The target is a bacterial HEPN domain-containing protein.

Target sequence: MIVKKHISRTLKDLDNRYNGAMHCSSIDESIYYSKLAILEYCGWIEEAFDNIVRRAVKGKLRSQPYKQMLETSVIGNNHGFQYKENFRPMLTRAIGIVAMEKLEKELDKSGNITILISELEAVKRDRDSAAHTWAQNATRTYPSPSITRSRLEKIHPIAKEIYSYVTKL

Starting binder: MKDDIEMALELIDRILKRLDRGRSDPAQFALLVRFSLFILGIPSHVASKVASKIRKKDGTISKDTKKKILNKLRDKLKKKIKS

The predicted pose of the binder on its target:
């Protein structure tokens, strides 16, 4: 099940702290809250994708070596949250190419795969920017936590839709 | 502030749980270390150098070493709440 309660609370708290820091002209603190929001959201995305993969095989793996193969070779070998580079290959390893093609075709009817790809690319750019340097000069800007909250609201229903599809396999 | 310390402690616990599940984001780890050092009163340029070294060494820092660093920061932050 793909839930957003914990991440929504975290992002709301960071948003409130960001606004407080901006009101008090504490620019360095506001930058921390913006970056923390981006990175917490990315962590949630990775966890959501892992849970979709786990759900896709729930009750279908009988032996312990294959249950461990899921956690190590399928999930553990994946590093990142891009659709084409990370999530699609990871899910394909769990359900196979034929099932993945059918699933992607069904999801493509809603147009949500295009939105997902665009959102993940945007978040990856923000994450890489947030990770690469701490701005020693104030010329670089980062999205406020409110923008990251808006991205969560777009991605969460798409993640739920994918989760729903894999429950039917 | 006490509110910031509690936020950092919550984020440390969250990253520790992710490490136990085999998930590691070097950027997230480095930023949390930098934020924790900032809260502990470490000068910004020193905290930035520490965080930069952590990111450059990504892939060579073991899970156990990351946990040691996070636990040490957690202990220092808890002491600051009680003082």
């Amino acid at each position: 099940m793909i839930v957003k309660k914990h991440i929504s609370r975290t992002l709301k708290d960071l948003d409130n702290r960001y606004n407080g820091a901006m009101h008090c002209s504490s620019i360095d603190e506001s930058i921390y809250y913006s970056k923390l929001a981006i990175l917490e959201y990315c962590g949630w995305i990775e966890e959501a994708f892992d849970n979709i993969v786990r759900r896709a095989v729930k009750g279908k793996l009988r032996s312990q070596p294959y249950k461990q193969m899921l956690e190590t070779s399928v999930i553990g070998n994946n590093h990142g949250f891009q659709y084409k580079e990370n999530f699609r290959p990871m899910l394909t390893r769990a359900i196979g190419i034929v099932a993945m093609e059918k699933l992607e075709k069904e999801l493509d009817k809603s147009g949500n795969i295009t939105i997902l790809i665009s959102e993940l690319e945007a978040v990856k750019r923000d994450r890489d920017s947030a990770a690469h340097t701490w701005a020693q000069n104030a010329t670089r800007t980062y999205p406020s936590p409110s923008i990251t909250r808006s991205r969560l609201e777009k991605i969460h229903p798409i993640a739920k839709e994918i989760y729903s599809y894999v429950t039917k396999l | 502030m006490k509110d910031d310390i509690e936020m950092a402690l919550e984020l440390i616990d969250r990253i520790l749980k992710r490490l136990d599940r085999g998930r590691s984001d070097p950027a997230q780890f480095a930023l949390l270390v930098r934020f924790s050092l900032f809260i502990l009163g470490i000068p910004s340029h020193v905290a930035s150098k520490v965080a930069s070294k952590i990111r450059k060494k990504d892939g060579t820092i073991s899970k156990d070493t990351k946990k040691k660093i996070l636990n040490k920061l957690r202990d220092k932050l808890k002491k600051k709440i009680k003082s």

The structures and binding changes described here are a computational model's predictions, not experimental observations.

Once S52Q is introduced, the starting design becomes a weaker binder in the prediction. The binder's Ser52, in helix 3, has no persistent contact with the target, and the glutamine variant cannot be placed with confidence. With no obvious interaction lost and no reliable structure to inspect, the drop is unexplained. The starting design remains the incumbent, the best so far.

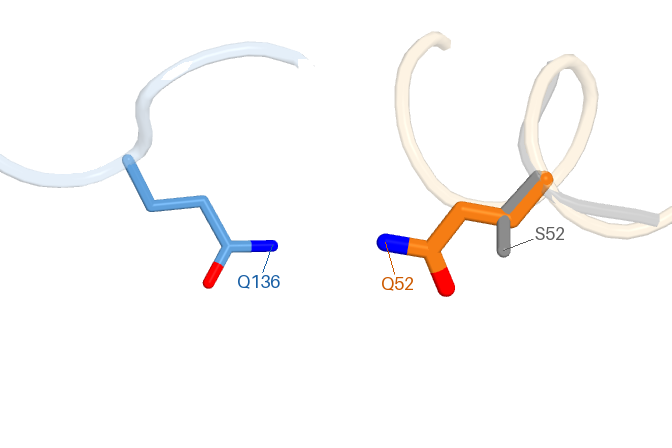
S52Q near the target's Gln136, with the variant overlaid on the earlier pose, the old side chain in gray, the new one in orange and target residues in blue. Only one of the repeated predictions is pictured each time, with dashes for its possible hydrogen bonds; only those that persist from model to model count as bonds in the text.

Scoring of D3E + Q28E places the predicted binding below the incumbent's. The binder's Asp3, in helix 1, makes a backbone hydrogen bond to the target's Arg17, while Gln28, in helix 2, hydrogen-bonds to the target's Glu40 and Leu39 backbone. A carboxylate facing Glu40 could be repulsive, but the variant's pose is uncertain and the substitutions come together, so neither can be blamed alone. Both are dropped.

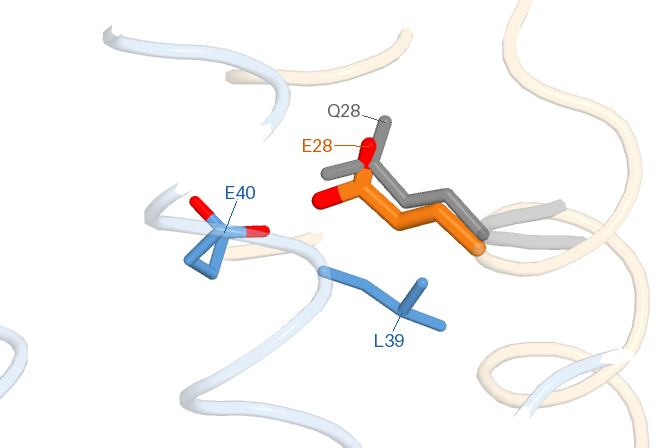
Q28E overlaid on the earlier pose, beside the target's Leu39 and Glu40.

With L31V + S48A applied, predicted binding is greatly enhanced. In helix 2, the binder's Leu31 lies against the target's Tyr32, Lys35, Leu36 and Leu39, and the shorter valine keeps Leu36 and Leu39. In helix 3, Ser48 only grazes the target's Trp134, and alanine shows no lasting contact in this model. Valine may let the helix seat more comfortably, and alanine generally favors helices, but the contacts neither explain the gain nor apportion it. The pair goes forward in the new incumbent.

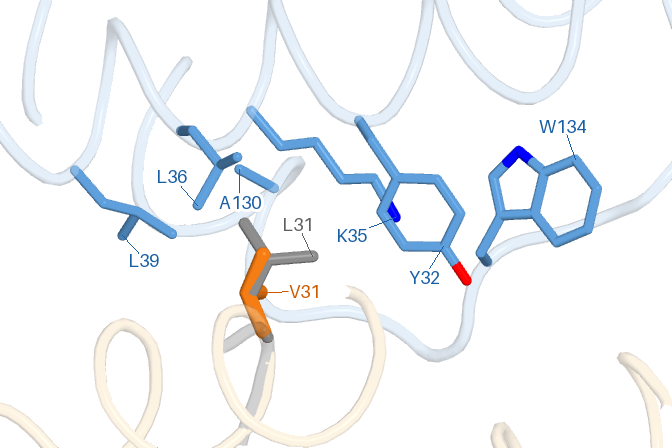
L31V among the target's Tyr32, Lys35, Leu36, Leu39, Ala130 and Trp134.

According to the structural model, Q28H greatly increases binding. The binder's histidine gives up the glutamine's hydrogen bond to the target's Leu39 backbone, but keeps the one to Glu40 and now packs against both residues. An imidazole plausibly suits this spot because it offers a flat face to the leucine and a hydrogen-bond donor to the carboxylate. His28 joins the incumbent.

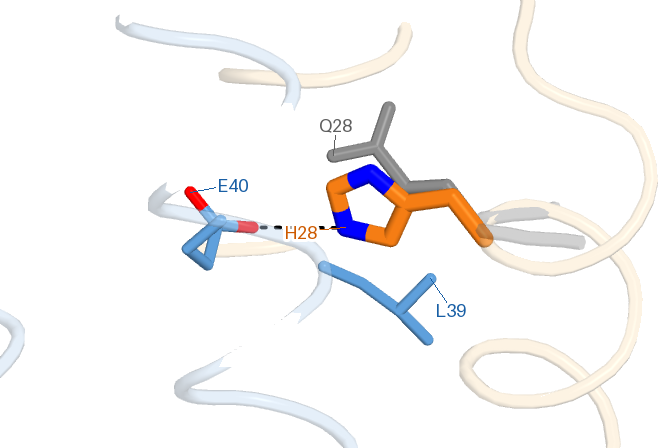
Q28H beside the target's Leu39 and Glu40.

Modeling suggests that, upon R14Y, the binder loses a great deal of affinity. Its Arg14, in helix 1, hydrogen-bonds to the target's Thr10 and forms a salt bridge with Glu40. Tyrosine merely rests against the target's His6 and Glu40, and the binder's Arg18 loses its own bridge to Glu40 as well. The likely cost is an interfacial carboxylate deprived of positive partners, which extra packing between the binder's Arg55 and the target's Ala131 does not repay. Arg14 stays.

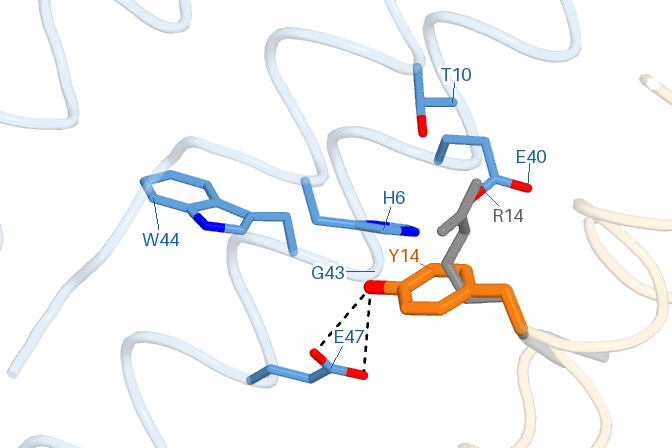
R14Y with the target's His6, Thr10, Glu40, Gly43, Trp44 and Glu47.

R34E is flagged as a possible affinity gain, a clear one in the prediction. In the incumbent, Arg34 of helix 2 packs against the target's Tyr32 and Trp134. Glutamate leaves the tryptophan but adds a hydrogen bond to Tyr32, and the binder's Ser44 picks up another to the target's Asp28. The charge reversal creates no salt bridge, so these hydrogen bonds are the more plausible source of the benefit. Glu34 is carried forward.

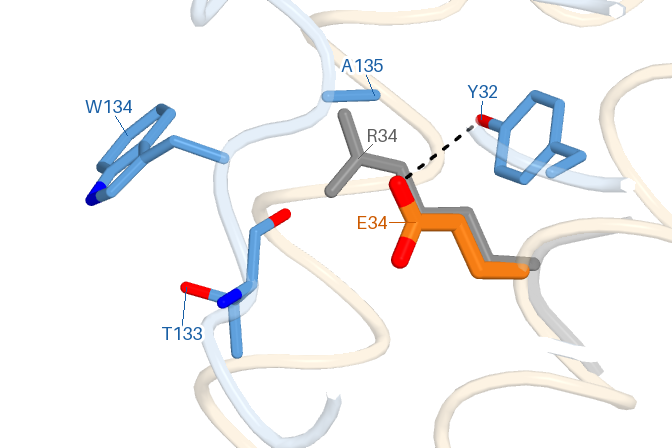
R34E with the target's Tyr32, Thr133, Trp134 and Ala135.

Once A51M is introduced, the design is predicted to be neither a tighter nor a weaker binder. Neither alanine nor methionine at this helix 3 position holds a contact with the target, so the extra hydrophobic length seems to go unused. The bond from the binder's Ser44 to the target's Asp28 disappears without evident cost, which cautions against crediting it for the previous gain. The incumbent stands.

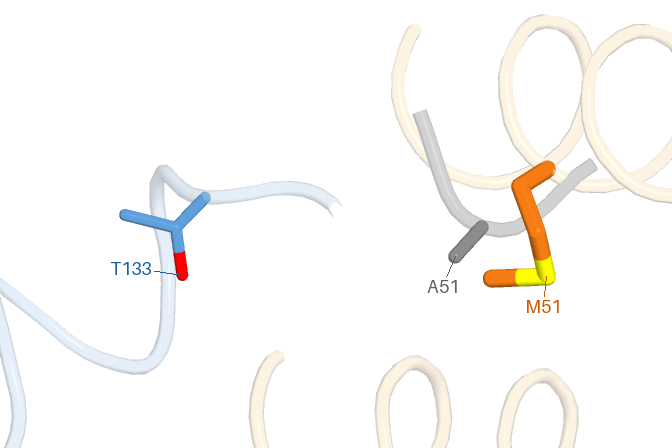
A51M near the target's Thr133.

Scoring of M7I puts its predicted binding level with the incumbent's. The binder's Met7, in helix 1, lies across the target's Asp13, Leu14 and Arg17. Isoleucine no longer reaches Asp13 but covers the other two, while the binder's Glu10 gains a hydrogen bond to the target's Thr10. Either hydrophobic side chain appears adequate against the leucine and the arginine's aliphatic stem, and Met7 is retained.

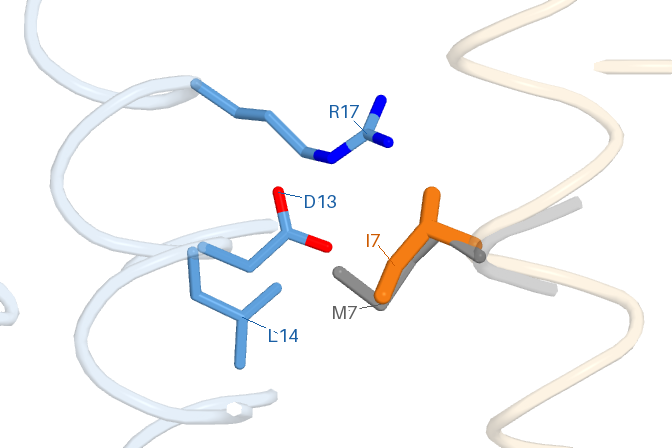
M7I against the target's Asp13, Leu14 and Arg17.

With D3E + A51G applied, binding is presumably maintained, as the model sees little difference. The binder's Glu3 makes the same backbone hydrogen bond to the target's Arg17 as Asp3, an interaction that need not depend on side-chain length. Gly51, like the alanine, stays clear of the target. The tolerance of D3E here makes Q28E the likelier culprit in the earlier pair, although the background has since changed. Neither substitution is kept.

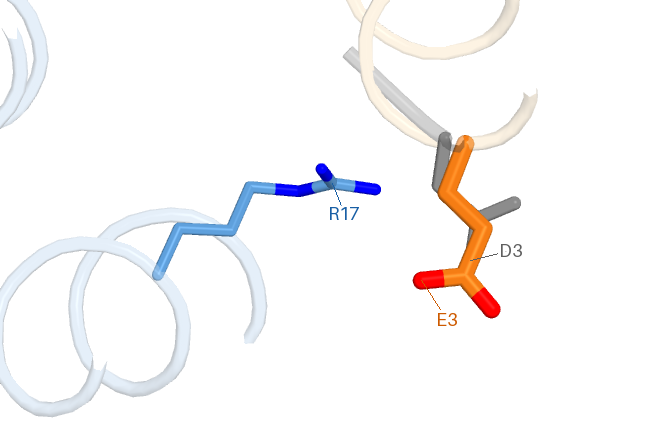
D3E beside the target's Arg17.

According to the structural model, H28L sharply decreases binding. The binder's leucine still touches the target's Leu39, but both the packing and the hydrogen bond with Glu40 are gone. In helix 1, Met7 and Glu10 also draw away from the target's Asp13. As with R14Y, removing a polar partner of Glu40 appears costly, and hydrophobic contact with Leu39 is apparently not enough. The incumbent keeps His28.

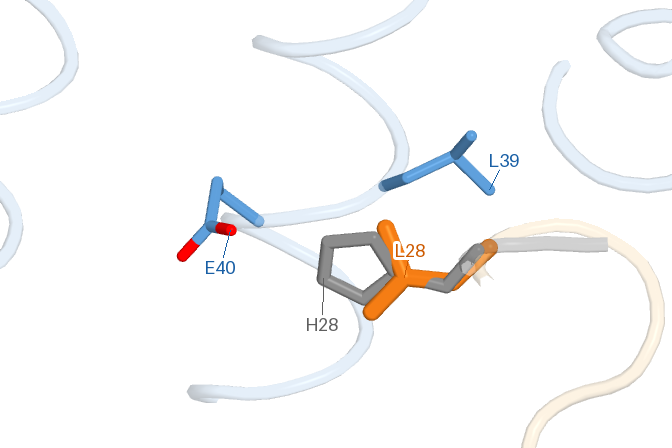
H28L beside the target's Leu39 and Glu40.

Modeling suggests that, upon R55Y, the binder retains about the same affinity. Its Arg55, in helix 3, hydrogen-bonds to the backbone of the target's Ala131 and packs on Ala131 and Thr133. Tyrosine loses that bond and packs on Ala131 and Trp134 instead. The binder's Ala30, Glu34 and Ala51 also engage the tryptophan, and Asp4 moves away from the like charge of the target's Glu29. This looks like an even trade, and Arg55 remains.

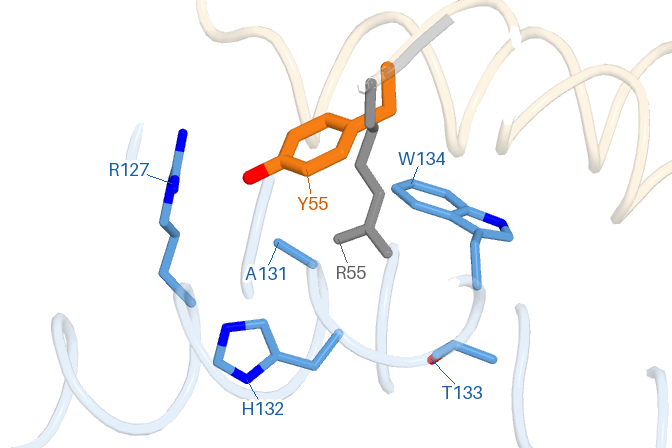
R55Y with the target's Arg127, Ala131, His132, Thr133 and Trp134.

A27L is flagged as a substitution that probably leaves predicted affinity unchanged. The binder's Ala27, early in helix 2, touches only the target's Ala131, whereas leucine also reaches Leu39, Arg127 and Ala130. There is evidently room for the larger side chain, but the contacts do not explain why the added packing brings no benefit. It is not adopted.

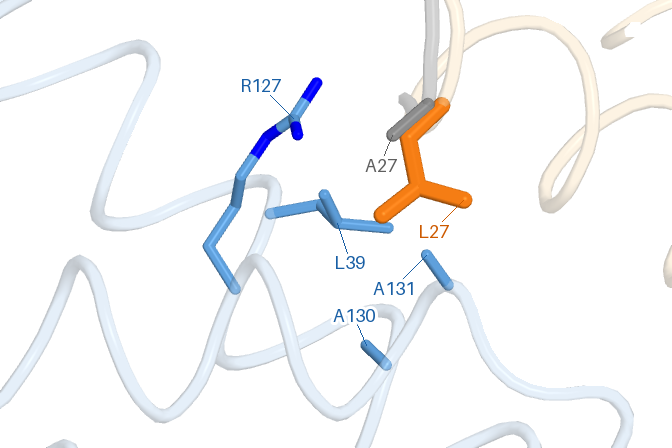
A27L among the target's Leu39, Arg127, Ala130 and Ala131.

Once S52Q is introduced again, now into the incumbent, the modeled binding is neither tighter nor weaker. In this background the binder's Ser52 rests on the target's Thr133, and glutamine keeps that contact and adds a hydrogen bond. A bond at the edge of an interface may gain little over one to water. Since the same substitution is unfavorable in the starting design, its effect seems to depend on the rest of the binder. Ser52 stays.

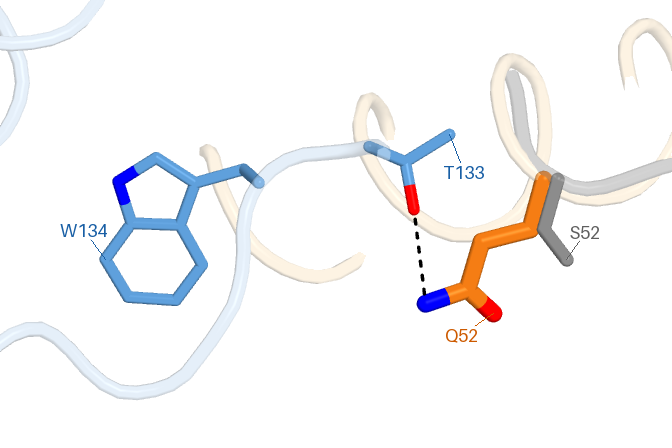
S52Q beside the target's Thr133 and Trp134.

Scoring of M7N + H28F places the predicted binding far below the incumbent's. The binder's Asn7 keeps only the target's Arg17, losing Asp13 and Leu14. Phe28 packs on the target's Leu36, Leu39 and Glu40 but cannot hydrogen-bond to the carboxylate. A new salt bridge from the binder's Arg23 to the target's Glu46 does not compensate. The result agrees with H28L in suggesting that position 28 needs a donor, though lost hydrophobic packing at position 7 could also contribute. Both are discarded.

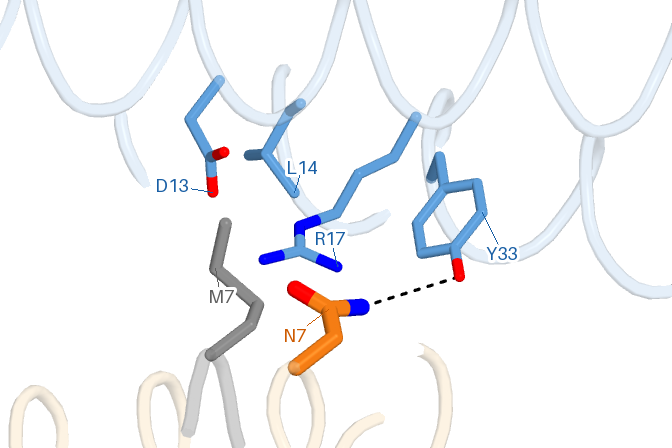
M7N with the target's Asp13, Leu14, Arg17 and Tyr33.

With R14L + F35S applied, binding is expected to be greatly reduced. The binder's Leu14 touches only the target's His6, giving up the Thr10 hydrogen bond and the Glu40 salt bridge. In helix 2, Phe35 spans the target's Tyr32, Tyr33 and Leu36, of which serine keeps just Tyr32. Smaller shifts bring the binder's Met7 from the target's Asp13 toward Tyr33, and Ser44 onto the target's Trp134. Losing Arg14 is already unfavorable in R14Y, so the separate cost of removing the aromatic ring is unknown. The incumbent is unchanged.

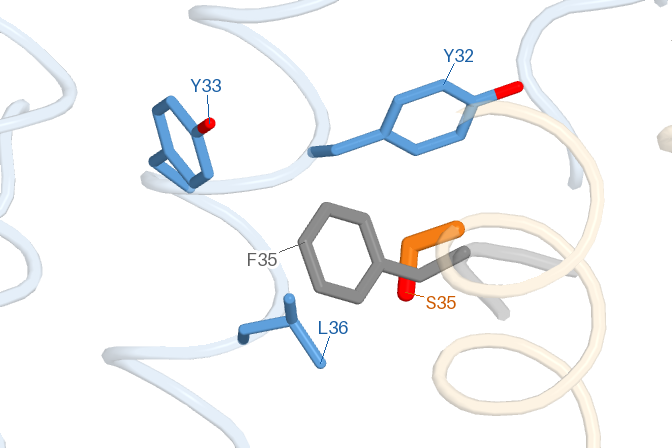
F35S beside the target's Tyr32, Tyr33 and Leu36.

According to the structural model, A51G on its own leaves binding essentially unaffected. Neither residue makes a lasting contact with the target, and any loss of helix stability from glycine does not show in the outcome. With methionine also neutral, the binder's position 51 seems to contribute little to recognition. Ala51 is retained.

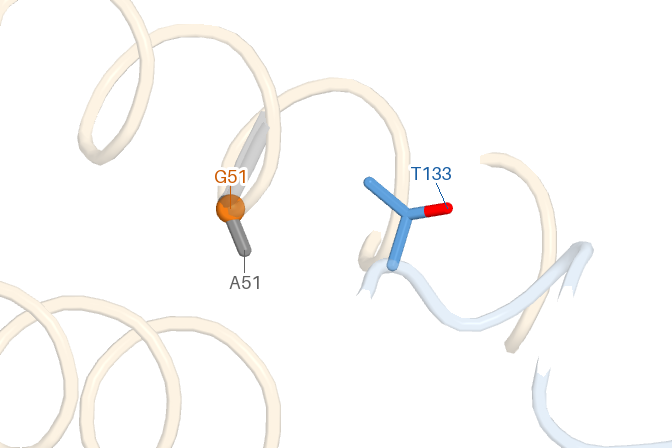
A51G near the target's Thr133.

The best design overall carries Q28H + L31V + R34E + S48A. It is predicted to bind far better than the start, with a confidently modeled interface in which the binder's Val31 also reaches the target's Lys35 and Ala48 rests on the target's Trp134.

Final binder: MKDDIEMALELIDRILKRLDRGRSDPAHFAVLVEFSLFILGIPSHVAAKVASKIRKKDGTISKDTKKKILNKLRDKLKKKIKS

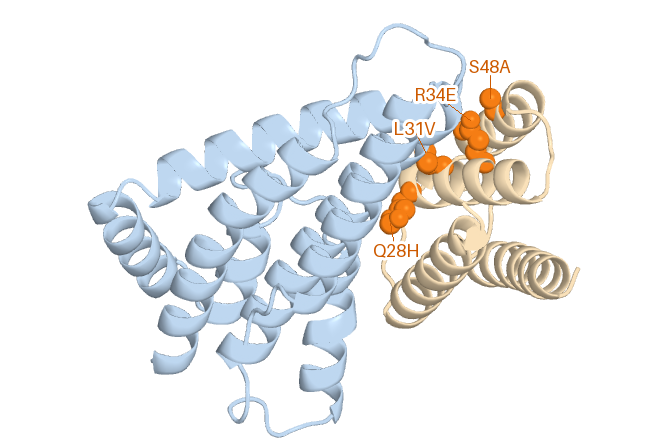
The final complex, with the target in pale blue, the binder in pale orange and side chains that differ from the start as orange spheres.

What the predictions favor most clearly is polar partners for the target's Glu40: arginine at binder position 14 and a hydrogen-bond donor at 28, where histidine outperforms glutamine. Every design with an aliphatic or non-histidine aromatic side chain at either position fares much worse, and an acid at 28 is suspect.

Beside this, the target's Tyr32, Tyr33, Leu36 and Leu39 form a hydrophobic patch, covered by the binder's Leu11, Val31, Phe35 and Phe38. The predictions favor valine at 31, tested only together with Ala48, and glutamate at 34 to hydrogen-bond with the target's Tyr32. Methionine or isoleucine serves at binder position 7. Small polar residues at 7 and 35 are best avoided, though that evidence comes only from paired substitutions.

Salt bridges surround this core, from the binder's Asp4 to the target's Arg17, Arg18 and Arg21 to Glu47, Arg23 to Asp50, and Asp25 to Arg127. They are present in both the starting and final designs, but their importance is untested. Larger side chains at binder positions 27, 51 and 52, or tyrosine at 55, bring no predicted gain, so the model favors matching the chemistry around the target's Glu40 and Tyr32 over adding contacts at the rim.